Scientist: The target is Retrotransposon Gag-like protein 8B: MEGRVQLMKALLARPLRPAARRWRNPIPFPETFDGDTDRLPEFIVQTSSYMFVDENTFSNDALKVTFLITRLTGPALQWVIPYIKKESPLLSDYRGFLAEMKRVFGWEEDEDF

The starting nanobody, numbered sequentially along its chain, is: QVQLQESGGGLVQAGGSLRLSCAASGRDFILPVMGWYRQAPGKEREFVATIRLAGTTEYADSVKGRFTISRDNAKNTVYLQMNSLKPEDTAVYYCAAAPRPRRGYWGREEYYDYWGQGTQVTVSS

A model of the two together, with the target as the first chain:
Amino acid sequence: MEGRVQLMKALLARPLRPAARRWRNPIPFPETFDGDTDRLPEFIVQTSSYMFVDENTFSNDALKVTFLITRLTGPALQWVIPYIKKESPLLSDYRGFLAEMKRVFGWEEDEDF
Amino acid sequence: QVQLQESGGGLVQAGGSLRLSCAASGRDFILPVMGWYRQAPGKEREFVATIRLAGTTEYADSVKGRFTISRDNAKNTVYLQMNSLKPEDTAVYYCAAAPRPRRGYWGREEYYDYWGQGTQVTVSS
């Protein structure tokens, strides 16, 4: 829980952080995901790429999962709320959380992507 | 194991309305595909409507414009609002669900792994 709050604060405070130096993430900030199955591969690529180049910000699975959740809207956000309320172990398991997203929102035929 | 329970069926006059509900139980998470089928006496079971978790819907041509499928993801429940009912809508209505989306025609029965017991809808003339 605390790591997620800190990541949200960092993302909300990005334009106001005085410690920003010359480095900025070269990957475009990922678009939101509302649960459209045809958009899931794009979402996975955008978010994984954004996190890959910034190991300092995305230093553990809980922070990675929190970042994914900040990108969810509409039905996808509604879907994740029960996991948050129950404090599911998936909230600290990036690979597991991603697998669950693929199961729920992805085409069965594309399961291995 | 997922169990589906329909409710809301009954007798209604032609031109009337009914709202069917189907609650899913046996899992802690939301089913990505839910829908409705119906079977009239002496006929094969036919597709009525399906809805995905993100809200994408598909309807049989015979019910387009009269029936509306919706879902409440927090309750893991799907609804079928049936308006302008006709005697040919008389059937047992079955709730159906699938654990994963599949490409292709959504009306294929083999895409649905879980089925309810059915609820009778009777439309009198």

Colleague: All structures and effects on binding here are computed, and none is measured.

Scientist: Does R27W+A54F impair the nanobody's binding?

Colleague: Yes, predicted binding is severely impaired. Binder R27 in CDR1 has no stable contact, while A54 in CDR2 rests against target G35. The variant cannot be placed reliably. Phenylalanine may be too bulky where alanine fits, but neither mutation can be blamed alone.

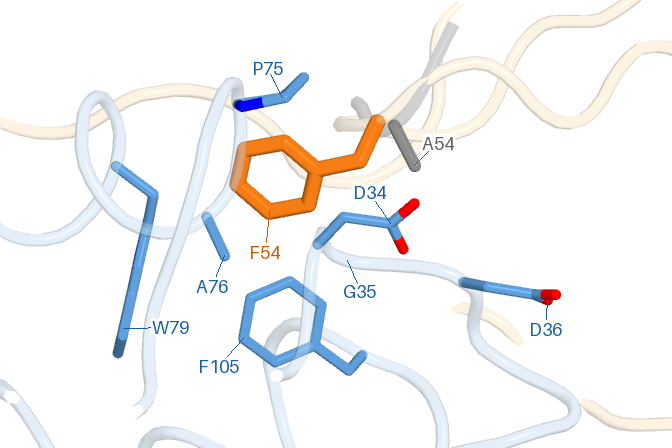
A54F is shown near target G35, P75 and W79, with the old side chain gray, the new one orange and target residues blue. Dashes in these pictures mark polar contacts in a single prediction; the text follows the consensus of the predictions, so the two can differ.

Scientist: Would P99K leave binding unaffected?

Colleague: Yes, it is predicted to be essentially unaffected. Either residue at this CDR3 position hydrogen-bonds to target R103 through its backbone, which may explain the tolerance. Binder R52 loses its hydrogen bond to target T37. The starting design remains the baseline.

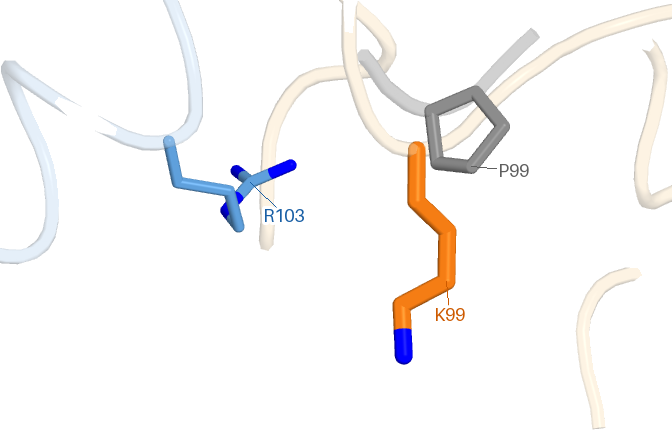
P99K is shown with target R103.

Scientist: How should Y105G rank against the baseline?

Colleague: About level in predicted binding, so it is not kept. Neither tyrosine nor glycine at this CDR3 position holds a contact with the target, suggesting that the ring is dispensable. The bond from binder R52 to target T37 disappears here too.

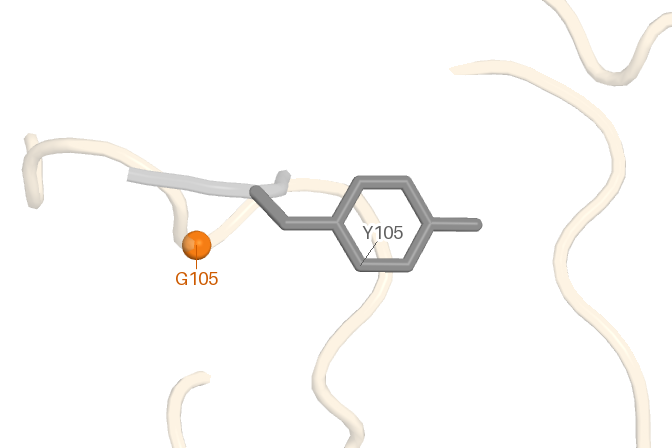
Y105G is shown with the old binder laid onto the new pose and no target residue close enough to draw.

Scientist: Does W106V outperform the baseline?

Colleague: It does in the predictions, and it becomes the new baseline. Binder W106 in CDR3 lies against target W107. Valine gives up that contact, and binder R52 loses its bond to target T37, but binder P101 gains contact with target V104. A smaller side chain may let the loop settle more favorably.

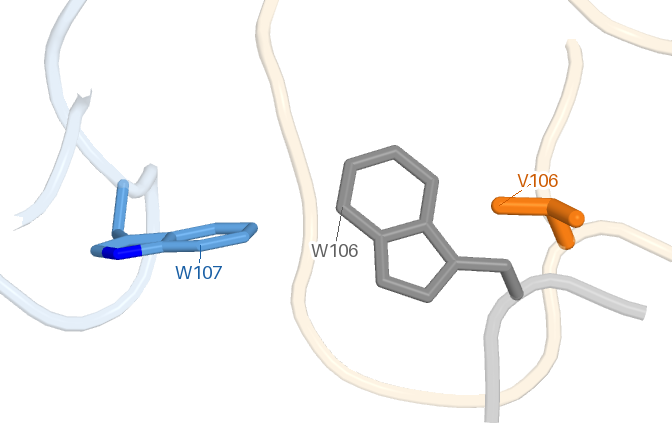
W106V is shown with target W107.

Scientist: Does adding R52K+P99N impair binding?

Colleague: Yes, modelled binding is impaired. In CDR2, lysine only grazes target W107, where arginine packed. Binder N99 lacks proline's backbone bond to target R103, and the salt bridge from binder R100 to target E111 goes. New contacts with target P75, Q78 and Y83 apparently do not compensate. The two mutations' effects cannot be separated.

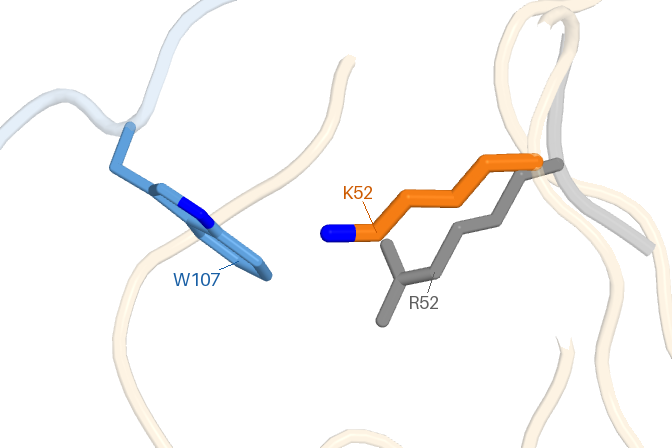
R52K is shown with target W107.

Scientist: Is it true that P32N+P99K would leave binding unaffected?

Colleague: No, binding is expected to rise, and both mutations join the baseline. In CDR1, proline's packing against target V104 gives way to a hydrogen bond from asparagine to that residue's backbone. Binder K99 loses the backbone bond to target R103 and only brushes V104. Binder A54 and P101 gain contacts with target D36 and T37, respectively, while the salt bridge from binder D28 to target K86 is among the losses. The new hydrogen bond plausibly helps, though this step alone cannot assign credit.

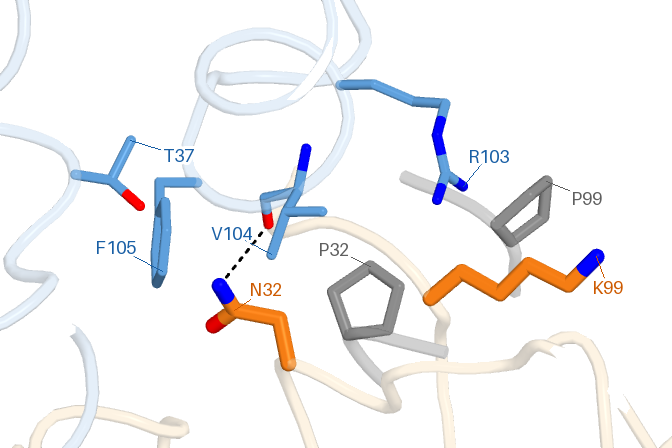
P32N+P99K is shown with target T37, R103, V104 and F105.

Scientist: Where does Y111F rank against that baseline?

Colleague: Above it in predicted binding, so it is carried forward with W106V+P32N+P99K. This CDR3 residue has no lasting target contact with or without its hydroxyl, so the effect is presumably indirect. Binder R52 gains a salt bridge to target D38. Binder R100 shifts its packing from target R103 to W107, and replaces binder R102 in a salt bridge to target E108.

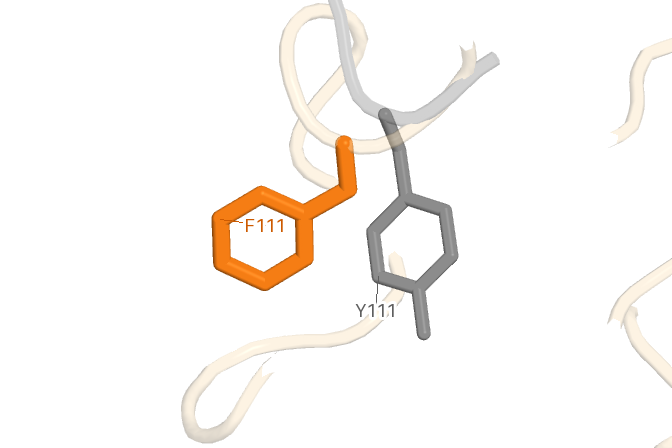
Y111F is shown with no target residue close enough to draw.

Scientist: Is it correct that N32D outperforms the baseline?

Colleague: No, it is predicted to underperform badly, with no dependable pose. Binder N32 can donate a hydrogen bond to the backbone of target V104, whereas the aspartate side chain cannot. Placing a negative charge beside a carbonyl oxygen may add to the cost.

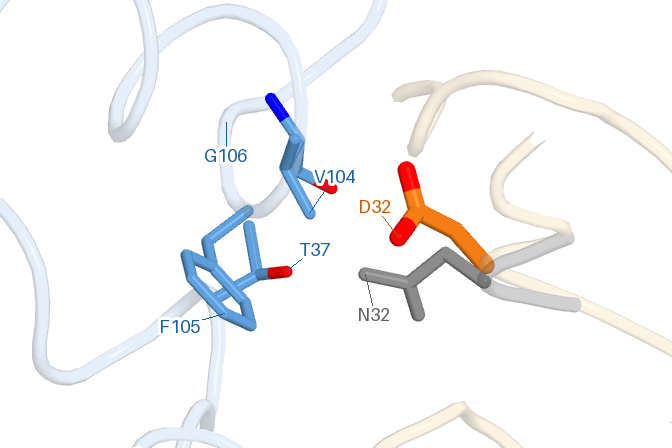
N32D is laid onto the earlier pose, with target T37, V104, F105 and G106.

Scientist: Does R103N in the binder impair binding?

Colleague: Yes, computed binding is weaker. This CDR3 arginine lies along target W107 and E109 and forms salt bridges with E109 and D110. Asparagine retains only the backbone hydrogen bond to E109. A short, neutral side chain seems a poor match for this acidic loop.

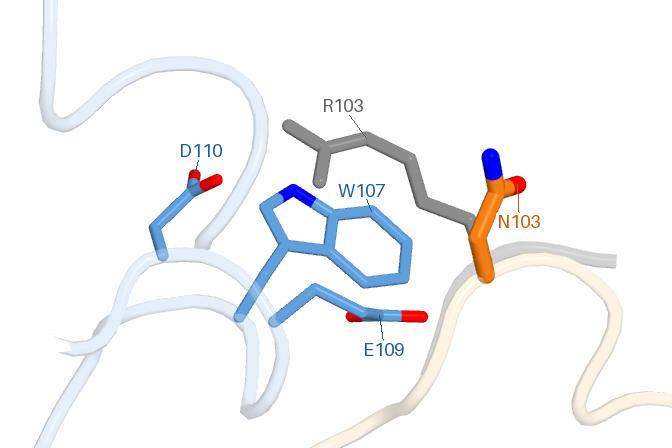
Binder R103N is shown with target W107, E109 and D110.

Scientist: Would R103W at the same position leave binding unaffected?

Colleague: No, predicted binding drops sharply, and no convincing arrangement of the complex emerges. Tryptophan offers a broad surface but cannot reproduce arginine's salt bridges to target E109 and D110. Together with the asparagine result, that suggests a need for positive charge and flexible reach.

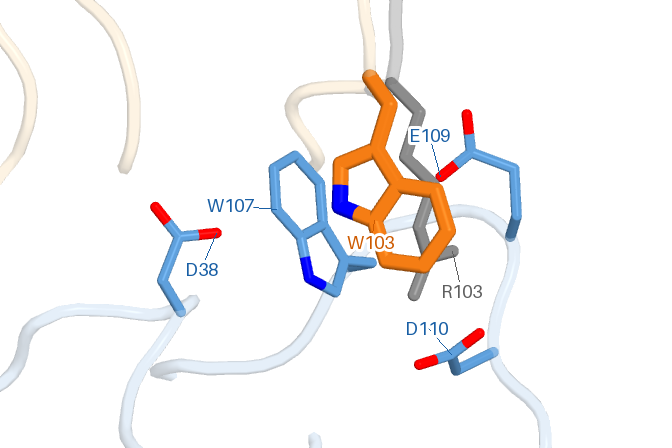
Binder R103W is laid onto the earlier pose, with target D38, W107, E109 and D110.

Scientist: How should N32L be ranked?

Colleague: Far below the baseline in modelled binding. Leucine touches target F105 but forfeits the hydrogen bond to V104, and binder R52 and R100 both come away from target W107. Nonpolar contact apparently cannot stand in for the amide's bond.

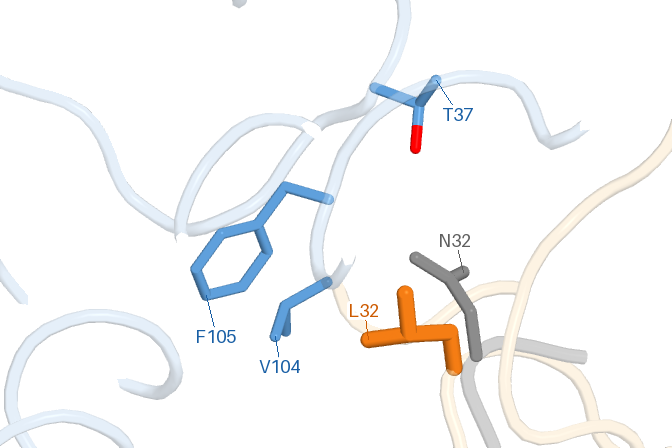
N32L is shown with target T37, V104 and F105.

Scientist: Does I30E+R100Y outperform the baseline?

Colleague: No, it falls far short in the predictions and has no trustworthy pose. Binder I30 in CDR1 sits against target W79 and V104, a nonpolar patch unlikely to welcome glutamate. Binder R100 bonds to the backbone of target R103, runs along G106 to E108, and pairs with E108's charge, which tyrosine cannot do. Either mutation could be responsible.

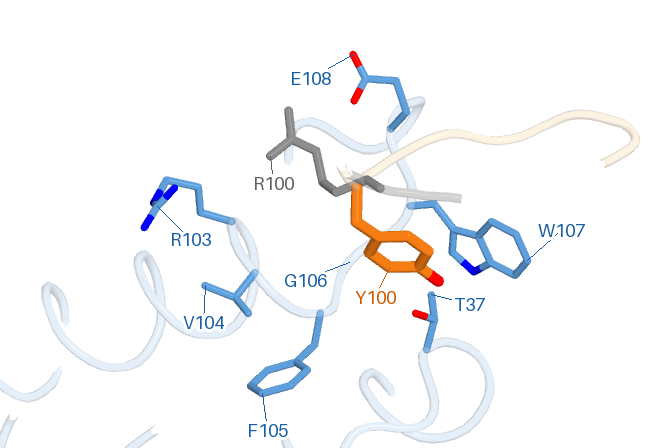
R100Y is laid onto the earlier pose, with target residues including R103, G106, W107 and E108.

Scientist: Does I30G+N32S impair binding?

Colleague: Yes, the predicted loss is large. Serine preserves the bond to the backbone of target V104, but glycine only skims target W79 and R103. Binder R52 also loses its salt bridge to target D38. Removing isoleucine's hydrophobic bulk is a plausible cause, though serine may contribute.

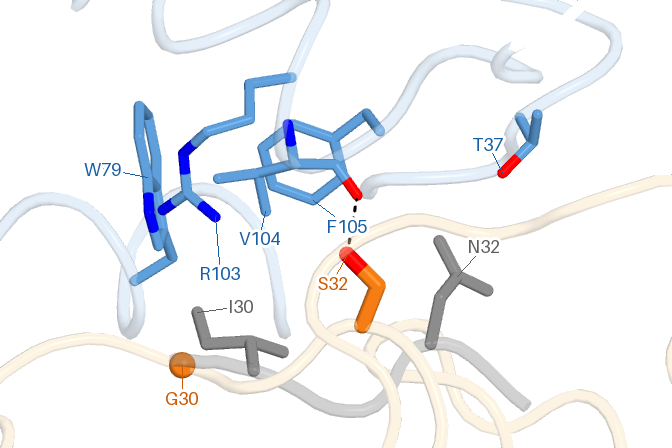
I30G+N32S is shown with target T37, W79, R103, V104 and F105.

Scientist: Is it true that K99M would leave binding unaffected?

Colleague: No, binding is expected to fall steeply. Binder K99 has only a glancing contact with target V104, and methionine has no stable one, so the local contacts do not explain the size of the drop. The effect may pass through neighboring binder R100, which loses its hold on target W107 and the backbone of target R103.

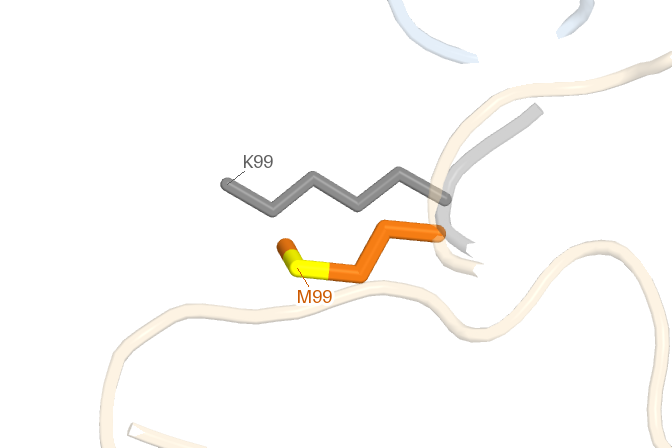
K99M is shown with no target residue close enough to draw.

Scientist: Where does the reversion N32P rank?

Colleague: Far below the baseline in predicted binding. Proline again rests on target V104 and some starting contacts return, but it cannot donate asparagine's hydrogen bond. Binder R52 loses its salt bridge to target D38, and binder R100 its bond to target R103. This step isolates N32 and supports its importance in the baseline.

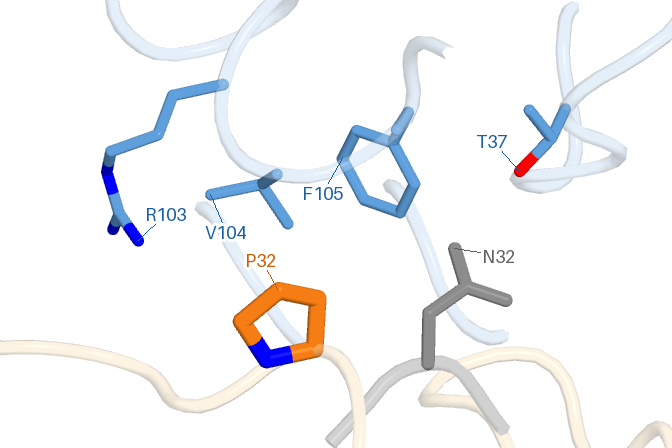
N32P is shown with target T37, R103, V104 and F105.

Scientist: Is it correct that R102S outperforms the baseline?

Colleague: No, its computed binding is much poorer, and its placement is uncertain. Binder R102 in CDR3 lies against target E108 and E109. Although it forms no salt bridge in the baseline, its length and positive charge probably suit those glutamates better than a small, neutral serine does.

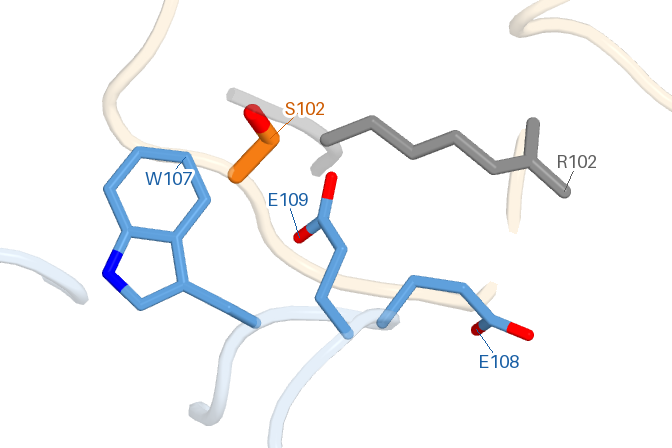
R102S is laid onto the earlier pose, with target W107, E108 and E109.

Scientist: Does P101A impair binding?

Colleague: Yes, heavily, according to the prediction. At this CDR3 position, alanine keeps the contact with target W107 and the backbone-to-backbone bond with E108, but no longer reaches T37. Salt bridges from binder R100 to target E108 and from binder R103 to target E109 also vanish. Proline's rigid ring may hold the surrounding arginines in register.

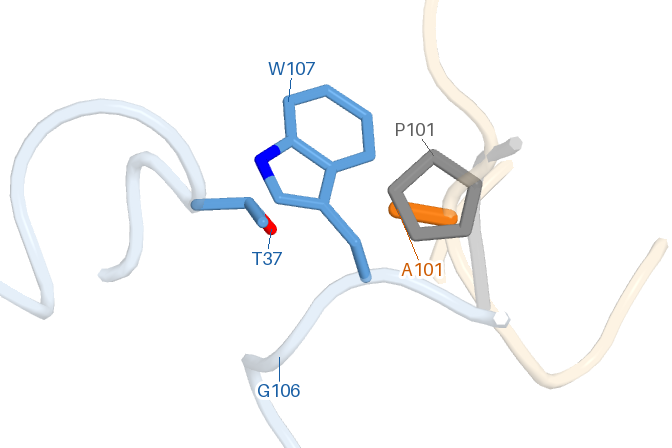
P101A is shown with target T37, G106 and W107.

Scientist: Would V33P+R52K leave binding unaffected?

Colleague: No, modelled binding drops greatly, leaving no reliable pose. Binder V33 in CDR1 makes no persistent target contact, but proline could distort the backbone beside N32. Lysine keeps the charge of binder R52, which pairs with target D38, yet lacks the flat guanidinium group that may suit target W107. Their shares of the loss are unknown.

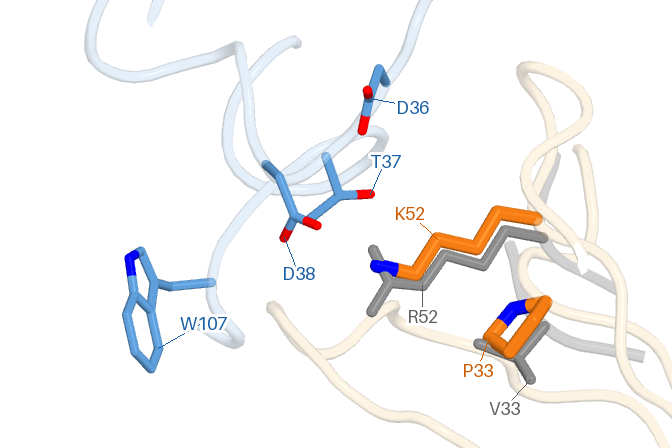
V33P+R52K is laid onto the earlier pose, with target D36, T37, D38 and W107.

Scientist: How should K99E rank against the baseline?

Colleague: Below it in predicted binding, even though glutamate trades a faint contact with target V104 for a salt bridge to target R103. Binder R100 moves its packing from target W107 to target R103. Methionine at binder position 99 also costs that W107 contact, so lysine may help by keeping its neighbor in place.

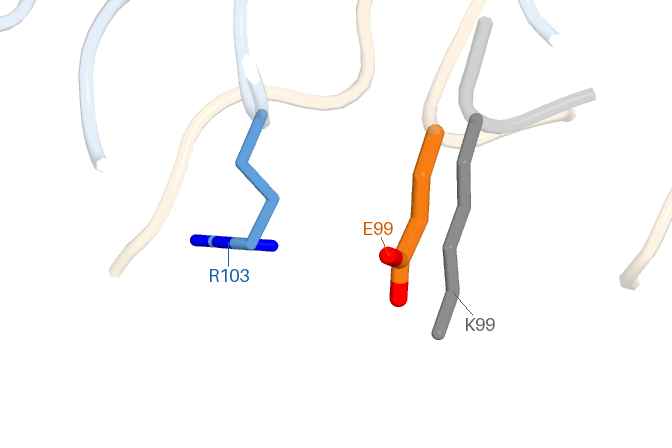
K99E is shown with target R103.

Scientist: Which design is best overall?

Colleague: P32N+P99K+W106V+Y111F, which is predicted to bind far better than the start, with moderate confidence in its interface: QVQLQESGGGLVQAGGSLRLSCAASGRDFILNVMGWYRQAPGKEREFVATIRLAGTTEYADSVKGRFTISRDNAKNTVYLQMNSLKPEDTAVYYCAAAKRPRRGYVGREEFYDYWGQGTQVTVSS

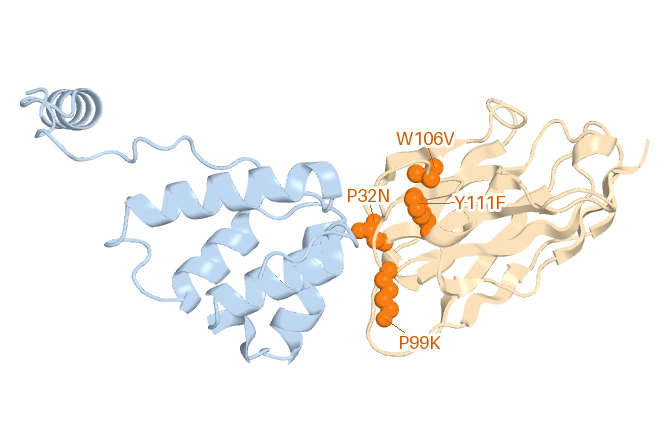
The final complex is shown with the target pale blue, the binder pale orange and side chains that differ from the start as orange spheres.

Scientist: What does this target want from a binder?

Colleague: The predictions favor an arginine-rich CDR3, with binder R100, P101, R102 and R103 laid along the target's aromatic and acidic loop from W107 to D110. In CDR1, they favor hydrophobic I30 against target W79 and V104, and a neutral hydrogen-bond donor, N32, at the backbone of V104. In CDR2, R52 spans target D38 and W107, nonpolar L53 meets target F105, and small A54 fits against target D34 to D36.

Binder positions with little direct contact matter too: the predictions prefer lysine to methionine or glutamate at 99, valine to tryptophan at 106, and phenylalanine to tyrosine at 111. They argue against replacing the interface arginines or P101, putting an acidic or nonpolar residue at 32, or accepting a new salt bridge without checking which neighboring contacts it displaces.